Design review: a minibinder against a Streptomyces PRC domain containing protein

Target, a PRC domain containing protein from Streptomyces: MAYDIWTYGERAAHAALLDLTGYRVEATDGFAGTVDKHEPTAGRAHVVVDTAPWIPGRRVIVPAGVVTSVDPDGERLDIGCSKQQIEDAPQFEPGPDRDQDDEEPHRMGLVDYYLAFFR

Starting binder: SIVDELRKILEVIRKALLKFYRYIVENAKGDDDYDELMRIHADLVNAYANMAAAVEELAEYFKKHNQ

Predicted starting complex, target first:
Amino acid sequence: MAYDIWTYGERAAHAALLDLTGYRVEATDGFAGTVDKHEPTAGRAHVVVDTAPWIPGRRVIVPAGVVTSVDPDGERLDIGCSKQQIEDAPQFEPGPDRDQDDEEPHRMGLVDYYLAFFR
Amino acid sequence: SIVDELRKILEVIRKALLKFYRYIVENAKGDDDYDELMRIHADLVNAYANMAAAVEELAEYFKKHNQ
């Protein structure tokens, strides 16, 4: 399948038009954190979720393809994975290097992780 | 600047696409109608996003070439 997890699905495409910073993130089984940062560009679209207070000091990259709905009026973002899947996800690695090809190993780790749950 | 003008146009488009999303939510007649309108909306958002990305590439070009 040519599934691109870095692009919002049709039902959530409006997410690319919004500043999602501060939105409440709801996993399938409850509150999973708040959006710390939003990259809206197709092909690399994702949110960085601050999981405080339930996992203090942790930030998790959630690819756009995992997002199932966005409610701008309620400032709420629903994701298609559980809190356990967020807890187990590869941790966000901060750095200024988004525009370099050597980021590909990190992106492949995220792709492998998230696609394992959507087969 | 050229970049500033393009960004202003893109902002108008962004707002219009958000209005269209709200229209779909408020007016779609059943699931099939909603899905069709959301598909069209997503195509428009993809076009907007491609244009926005290209404008930022142009901004980077000017920045690299001291413009």
């Amino acid at each position: 399948m040519a599934y691109d997890i870095w692009t919002y699905g049709e039902r959530a495409a409006h997410a690319a038009l919004l500043d999602l910073t501060g939105y409440r993130v709801e996993a399938t089984d409850g509150f999973a954190g708040t959006v710390d940062k939003h990259e809206p560009t197709a092909g690399r679209a994702h949110v960085v979720v601050d999981t405080a207070p339930w996992i203090p000091g942790r930030r998790v990259i959630v690819p756009a393809g995992v997002v199932t709905s966005v409610d701008p009026d309620g400032e709420r973002l629903d994701i298609g994975c559980s809190k356990q899947q967020i807890e187990d996800a590869p941790q966000f690695e901060p750095g200024p290097d988004r525009d370099q090809d050597d980021e590909e190993p990190h992106r492949m780790g995220l792709v492998d992780y998230y696609l394992a749950f959507f087969r | 600047s050229i970049v500033d003008e393009l960004r202003k146009i893109l902002e108008v488009i962004r707002k219009a696409l958000l209005k269209f999303y709200r229209y779909i939510v408020e007016n779609a007649k059943g699931d099939d109608d909603y899905d069709e309108l959301m598909r069209i909306h997503a195509d428009l958002v993809n076009a907007y996003a491609n244009m926005a990305a290209a404008v930022e590439e142009l901004a980077e070009y000017f920045k690299k070439h001291n413009q």

All structures and outcomes here are computed predictions, untested by experiment.

Mutant 1. After p.Arg14His, p.Asp35Ala and p.Val45Phe, the binder is predicted to bind far more loosely than the starting design, which remains the current lead. In the lead, Arg14 on the first helix hydrogen-bonds to the backbone of target Leu17 and rests against that residue. On the second helix, Asp35 forms a salt bridge with target Arg11, and Val45 also meets target Leu17. The mutant has no reliable pose, but lost polar bonds and crowding by phenylalanine are plausible causes.

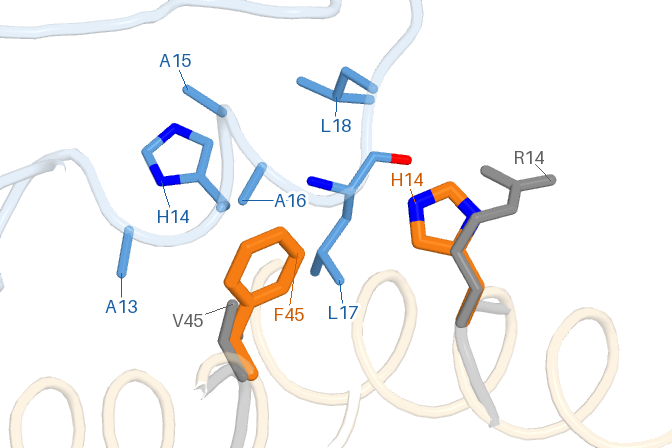
Binder p.Val45Phe and p.Arg14His, overlaid on the lead's pose near target Ala13 to Leu18, with old side chains gray, new ones orange and target residues blue. The close-ups each come from a single predicted structure, whose polar contacts are dashed; the text counts only contacts that most of the models share.

Mutant 2. Introducing p.Arg14Gln, p.Leu18Glu and p.Asp35Gly into the binder is expected to lower affinity sharply. Binder Leu18 normally nestles against target Leu17 and Leu18, a greasy spot where a carboxylate would be costly to bury. Glutamine has less reach than arginine, and glycine both gives up the salt bridge and favors helices poorly. With no dependable model of this complex, these explanations remain inferences.

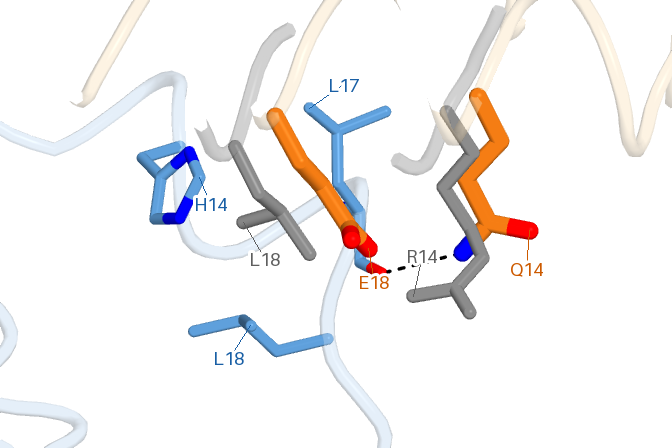
Binder p.Leu18Glu and p.Arg14Gln beside target His14, Leu17 and Leu18.

Mutant 3. Scoring of p.Arg22Phe, p.Ala49Leu and p.Lys64Arg places the mutant above the current lead in predicted binding. Binder position 22 trades a salt bridge with target Asp73 for ring packing against target Pro72. On the second helix, Leu49 reaches target Ala16, where alanine made no lasting contact, while position 64 stays out of the interface. Added nonpolar contact probably explains the gain, though no single replacement can claim it. All three carry forward.

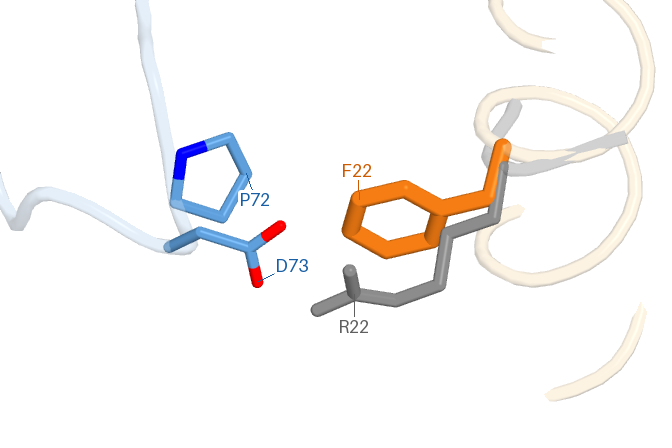
Binder p.Arg22Phe beside target Pro72 and Asp73.

Mutant 4. Put simply, p.Asn46Gln, p.Ala53Leu and p.Glu57Gln are predicted to leave the binder sticking about as before. Either amide at binder position 46 only grazes target Ala42, and positions 53 and 57, farther along the second helix, have no lasting contact before or after. The current lead is kept.

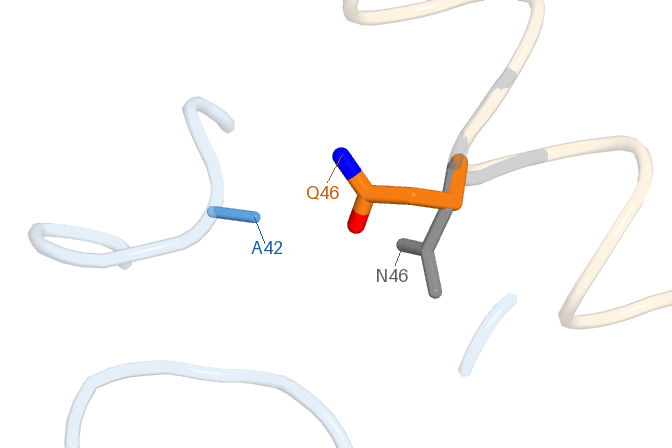
Binder p.Asn46Gln beside target Ala42.

Mutant 5. Evaluated with p.Asn50Gln, p.Ala53Leu and p.Glu57Gln, the binder is modelled as binding about as strongly as the current lead. None of these second-helix positions engages the target steadily in either form. Binder Val45 picks up a contact with target Ala13, apparently too little to matter here, and the replacements are not retained.

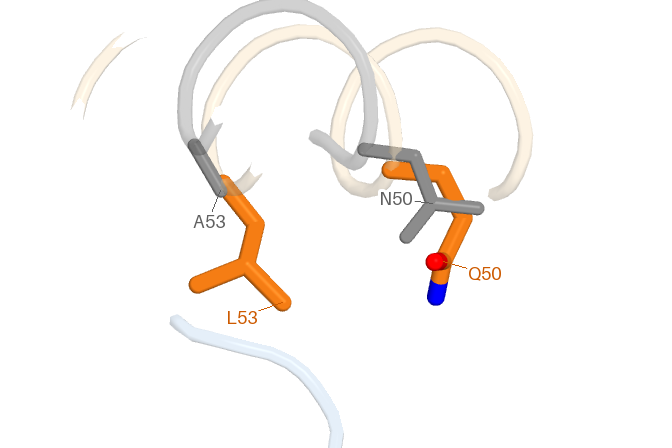
Binder p.Asn50Gln and p.Ala53Leu, with no target residue near enough to draw.

Mutant 6. After p.Tyr21Thr, p.Arg39Tyr and p.Asn46Ile, the binder is expected to bind much more loosely. In the current lead, Tyr21 lies against target His14 and Pro72, Arg39 against target Glu10, and Asn46 brushes target Ala42. The mutant cannot be placed with confidence. Threonine is probably too short to substitute for the ring, and tyrosine at 39 removes a positive charge beside an acidic residue. Threonine and isoleucine also branch close to the backbone, which can strain helical packing.

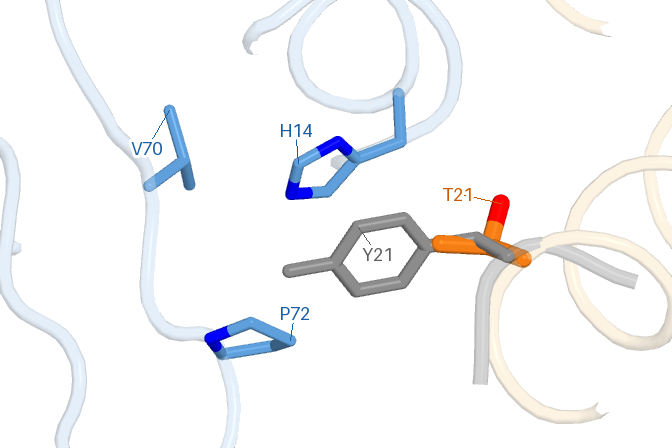
Binder p.Tyr21Thr beside target His14, Val70 and Pro72.

Mutant 7. Making p.Val12Lys, p.Met51Phe and p.Lys63Arg in the binder is expected to leave affinity essentially intact. Neither the old nor the new side chains hold any contact with the target, which may be why a new charge and a new ring are tolerated. The current lead stands.

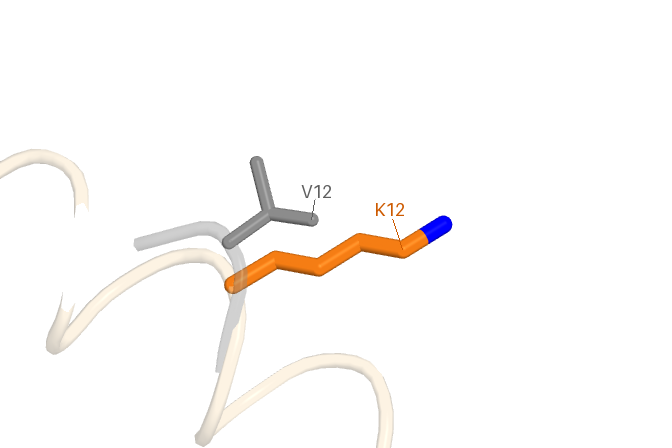
Binder p.Val12Lys, with no target residue within drawing distance.

Mutant 8. Scoring of p.Asn50Gln, p.Ala52Lys and p.Ala53Leu puts predicted binding above that of the current lead. Binder Leu53 now skims Thr41 in a target loop and Val45 gains target Ala13, while Gln50 and Lys52 find no steady partner. Mutant 5 shares two of these replacements and the Ala13 contact without improving. That points tentatively to Lys52, but the two mutants also differ at position 57, and the contacts do not explain the gap. All three replacements join the lead.

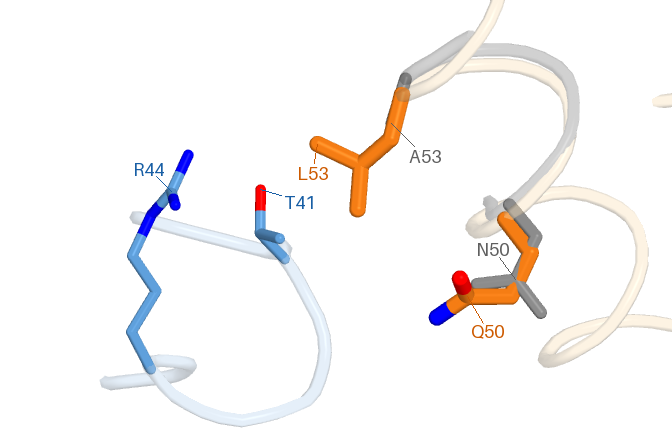
Binder p.Ala53Leu and p.Asn50Gln near target Thr41 and Arg44.

Mutant 9. In short, p.Arg14Leu, p.Ala42Leu and p.Leu49Ile are predicted to make the binder stick far less tightly. No trustworthy pose emerges. A leucine side chain at binder position 14 cannot hydrogen-bond to the backbone of target Leu17. Binder Ala42 already sits against target Glu10, so leucine may not fit there, and isoleucine at 49 reshapes the side chain that meets target Ala16.

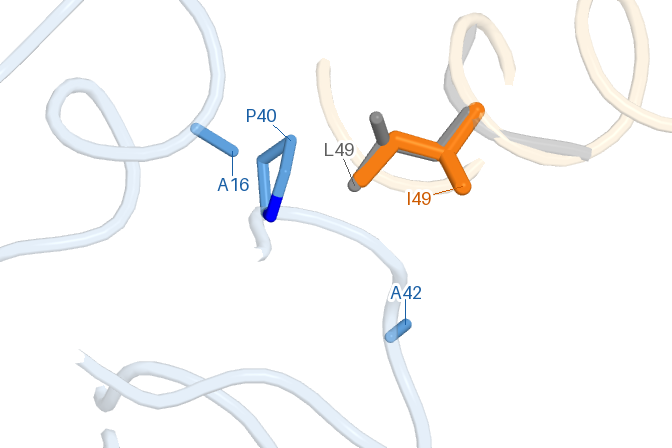
Binder p.Leu49Ile, overlaid on the lead's pose near target Ala16, Pro40 and Ala42.

Mutant 10. Evaluated with p.Leu18Tyr, p.His41Val and p.Tyr48Ile, the binder is computed to bind much more weakly than the current lead. In the lead, Leu18 and Tyr48 meet target Leu17 from separate helices, and His41 lies against target His14. The mutant's position on the target is uncertain. Adding bulk at 18 while removing the rings at 41 and 48 probably spoils the fit around the target helix.

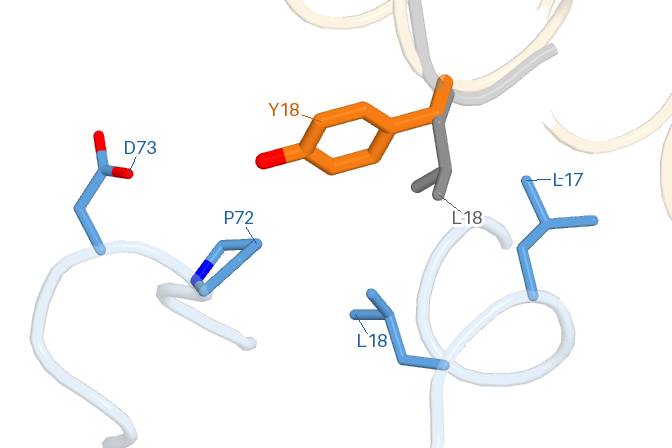
Binder p.Leu18Tyr, overlaid on the lead's pose near target Leu17, Leu18, Pro72 and Asp73.

Mutant 11. After p.Tyr34Gln, p.Arg39Lys and p.Val45Met, predicted binding is far looser. The current lead uses Tyr34 and Arg39 to cover target loop residues Arg11 and Glu10, respectively, and tucks Val45 against target Ala13 and Leu17. The mutant settles into no convincing pose. Lysine preserves the charge at 39, so the cause may be its different shape, the missing ring at 34 or methionine's extra length.

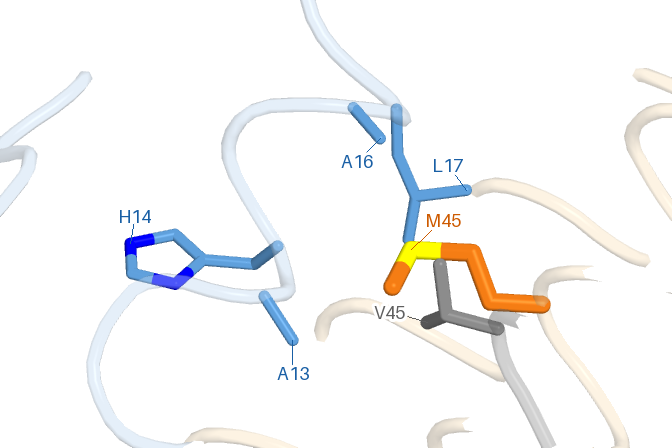
Binder p.Val45Met beside target Ala13, His14, Ala16 and Leu17.

Mutant 12. Combining p.Leu18Phe, p.Arg39Leu and p.His41Asn in the binder is expected to lower affinity greatly. The original side chains meet target Leu17 and Leu18, Glu10, and His14, respectively, and the new contacts cannot be assigned reliably. Phenylalanine is nonpolar but may be too broad, leucine drops the charge next to target Glu10, and asparagine offers target His14 less surface than a ring does.

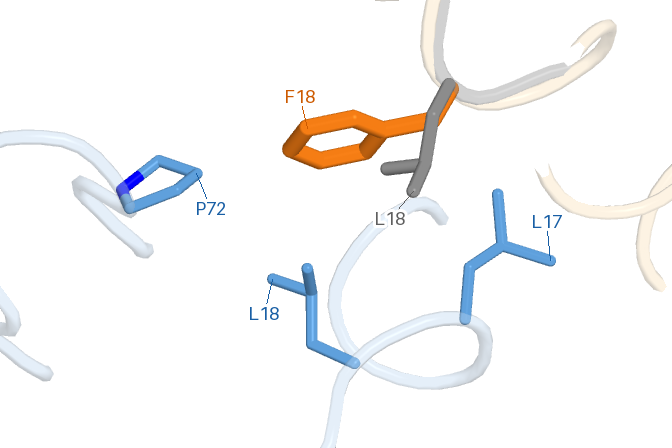
Binder p.Leu18Phe beside target Leu17, Leu18 and Pro72.

Mutant 13. Scoring of p.Leu18Met, p.His41Asn and p.Ala42Leu places predicted binding far below that of the current lead. Again there is no firm pose. Flexible methionine may fit the target's leucine pair less snugly, but the lost ring beside target His14 or the added bulk beside target Glu10 could equally be responsible.

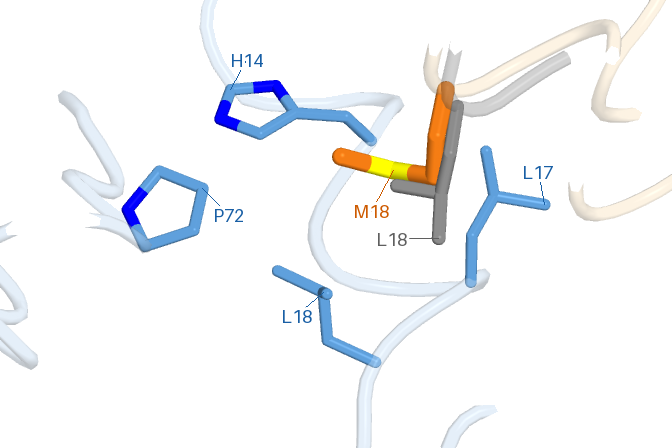
Binder p.Leu18Met beside target His14, Leu17, Leu18 and Pro72.

Mutant 14. Put simply, p.Leu17Phe, p.Phe22Asn and p.Leu53His are expected to make the binder stick less tightly. Binder Leu17 sits against the target's own Leu17, which the larger phenylalanine only grazes. Binder Asn22 loses target Pro72, and His53 loses the faint contact with target Thr41. Thinner packing at these sites is the likely cause, and the current lead is unchanged.

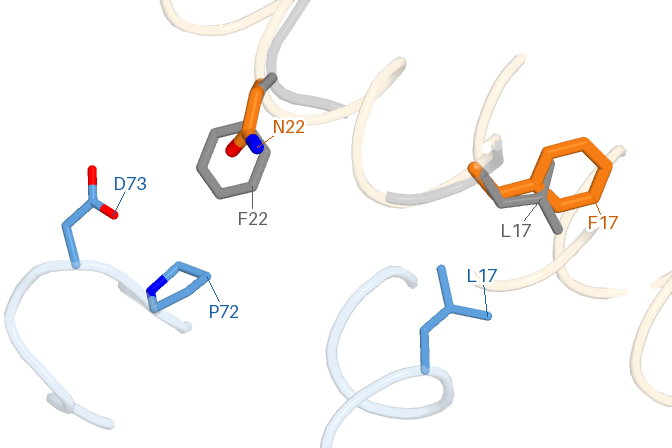
Binder p.Leu17Phe and p.Phe22Asn beside target Leu17, Pro72 and Asp73.

Mutant 15. Evaluated with p.Phe22Tyr, p.Asp31Ser and p.Leu49Ala, the binder is predicted to bind more weakly than the current lead. Binder Tyr22 keeps target Pro72 and adds a hydrogen bond to target Asp73, while position 31 has no steady partner either way. However, binder Ala49 no longer reaches target Ala16, Val45 loses target Ala13, and Tyr34 loses target Arg11. The new hydrogen bond apparently cannot make up for the lost packing.

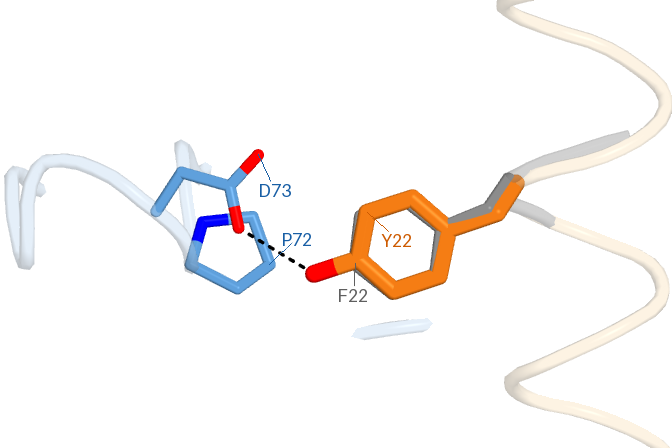
Binder p.Phe22Tyr beside target Pro72 and Asp73.

Mutant 16. After p.Leu18Met, p.Phe22His and p.Val45Phe, the binder is modelled as binding far more loosely. Its pose is unresolved. Phenylalanine may overfill the space that valine occupies against target Ala13 and Leu17, consistent with mutants 1 and 11, which also enlarge binder position 45. Methionine beside the target's leucines and a more polar ring beside target Pro72 may contribute too.

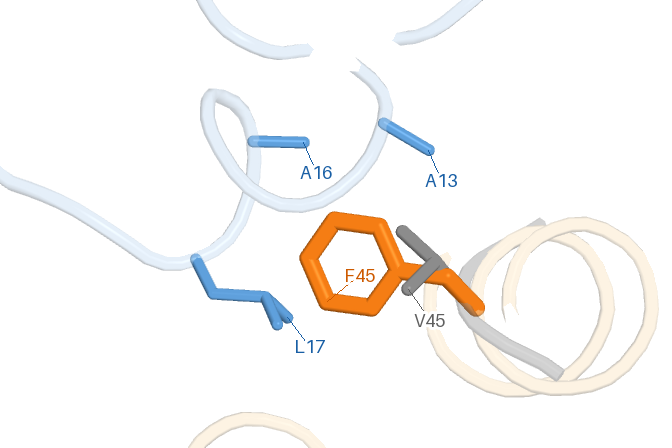
Binder p.Val45Phe, overlaid on the lead's pose near target Ala13, Ala16 and Leu17.

Mutant 17. Introducing p.Val25Gln, p.Asn46Gln and p.Glu57Gln into the binder is expected to raise affinity. Binder Asn46 has no steady contact in the current lead, whereas the longer glutamine just reaches Thr7 in a target loop. Positions 25 and 57 remain without partners, so the contacts explain little. Glutamine suits exposed helical sites, which might help, although the replacements at 46 and 57 bring no gain on the earlier background of mutant 4. All three are adopted.

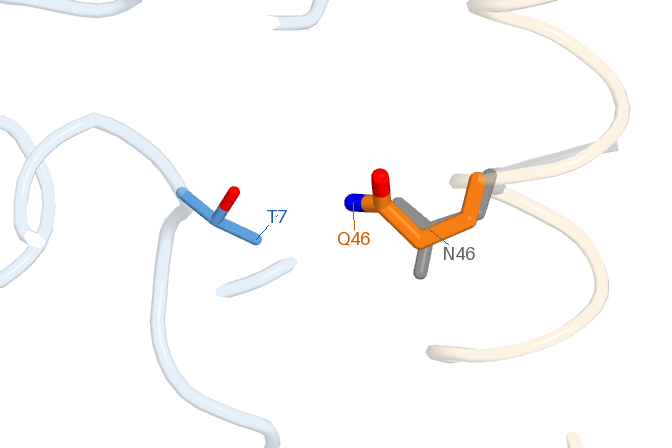
Binder p.Asn46Gln beside target Thr7.

Mutant 17 is the best design overall and also carries the replacements from mutants 3 and 8. It is predicted to bind far better than the starting binder, with a confidently modelled interface.

Final binder: SIVDELRKILEVIRKALLKFYFYIQENAKGDDDYDELMRIHADLVQAYLQMKLAVEQLAEYFKRHNQ

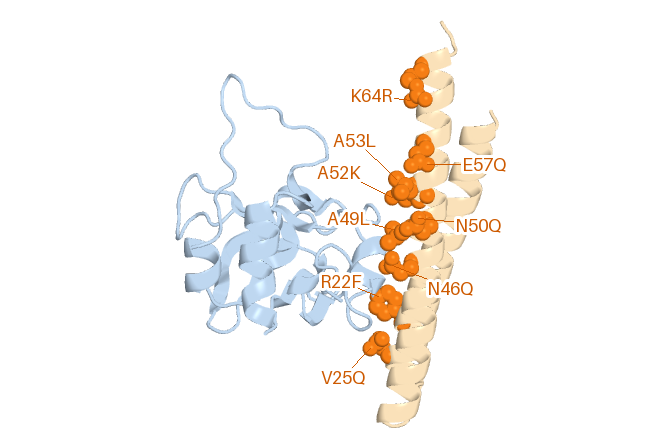
The final complex, with the target pale blue, the binder pale orange and side chains that differ from the start as orange spheres.

The predictions favor a binder that fits closely around the target's helical Ala13, His14, Ala16 and Leu17. Binder Leu17, Leu18, Val45 and Tyr48 surround target Leu17 with nonpolar surface, while Arg14 supplies a long hydrogen-bond donor to its backbone. The rings of binder Tyr21 and His41 meet target His14, with Tyr21 also hydrogen-bonding to it. In the adjoining loop, target Arg11 pairs with the binder's acidic Asp35 and lies against its Met38, while target Glu10 meets binder Arg39 and the small Ala42.

Around this core, the predictions favor an aromatic ring at binder position 22 for target Pro72 and a leucine at 49 for target Ala16. Positions with little or no contact tolerate change, and glutamine or lysine there accompanies some gains. The predictions disfavor combinations that enlarge binder positions 42 or 45, replace Arg14, Leu18, Asp35 or Arg39, remove the interface rings or shrink Leu49. Because these replacements are always tested in groups, each is a risk to avoid rather than an established cause.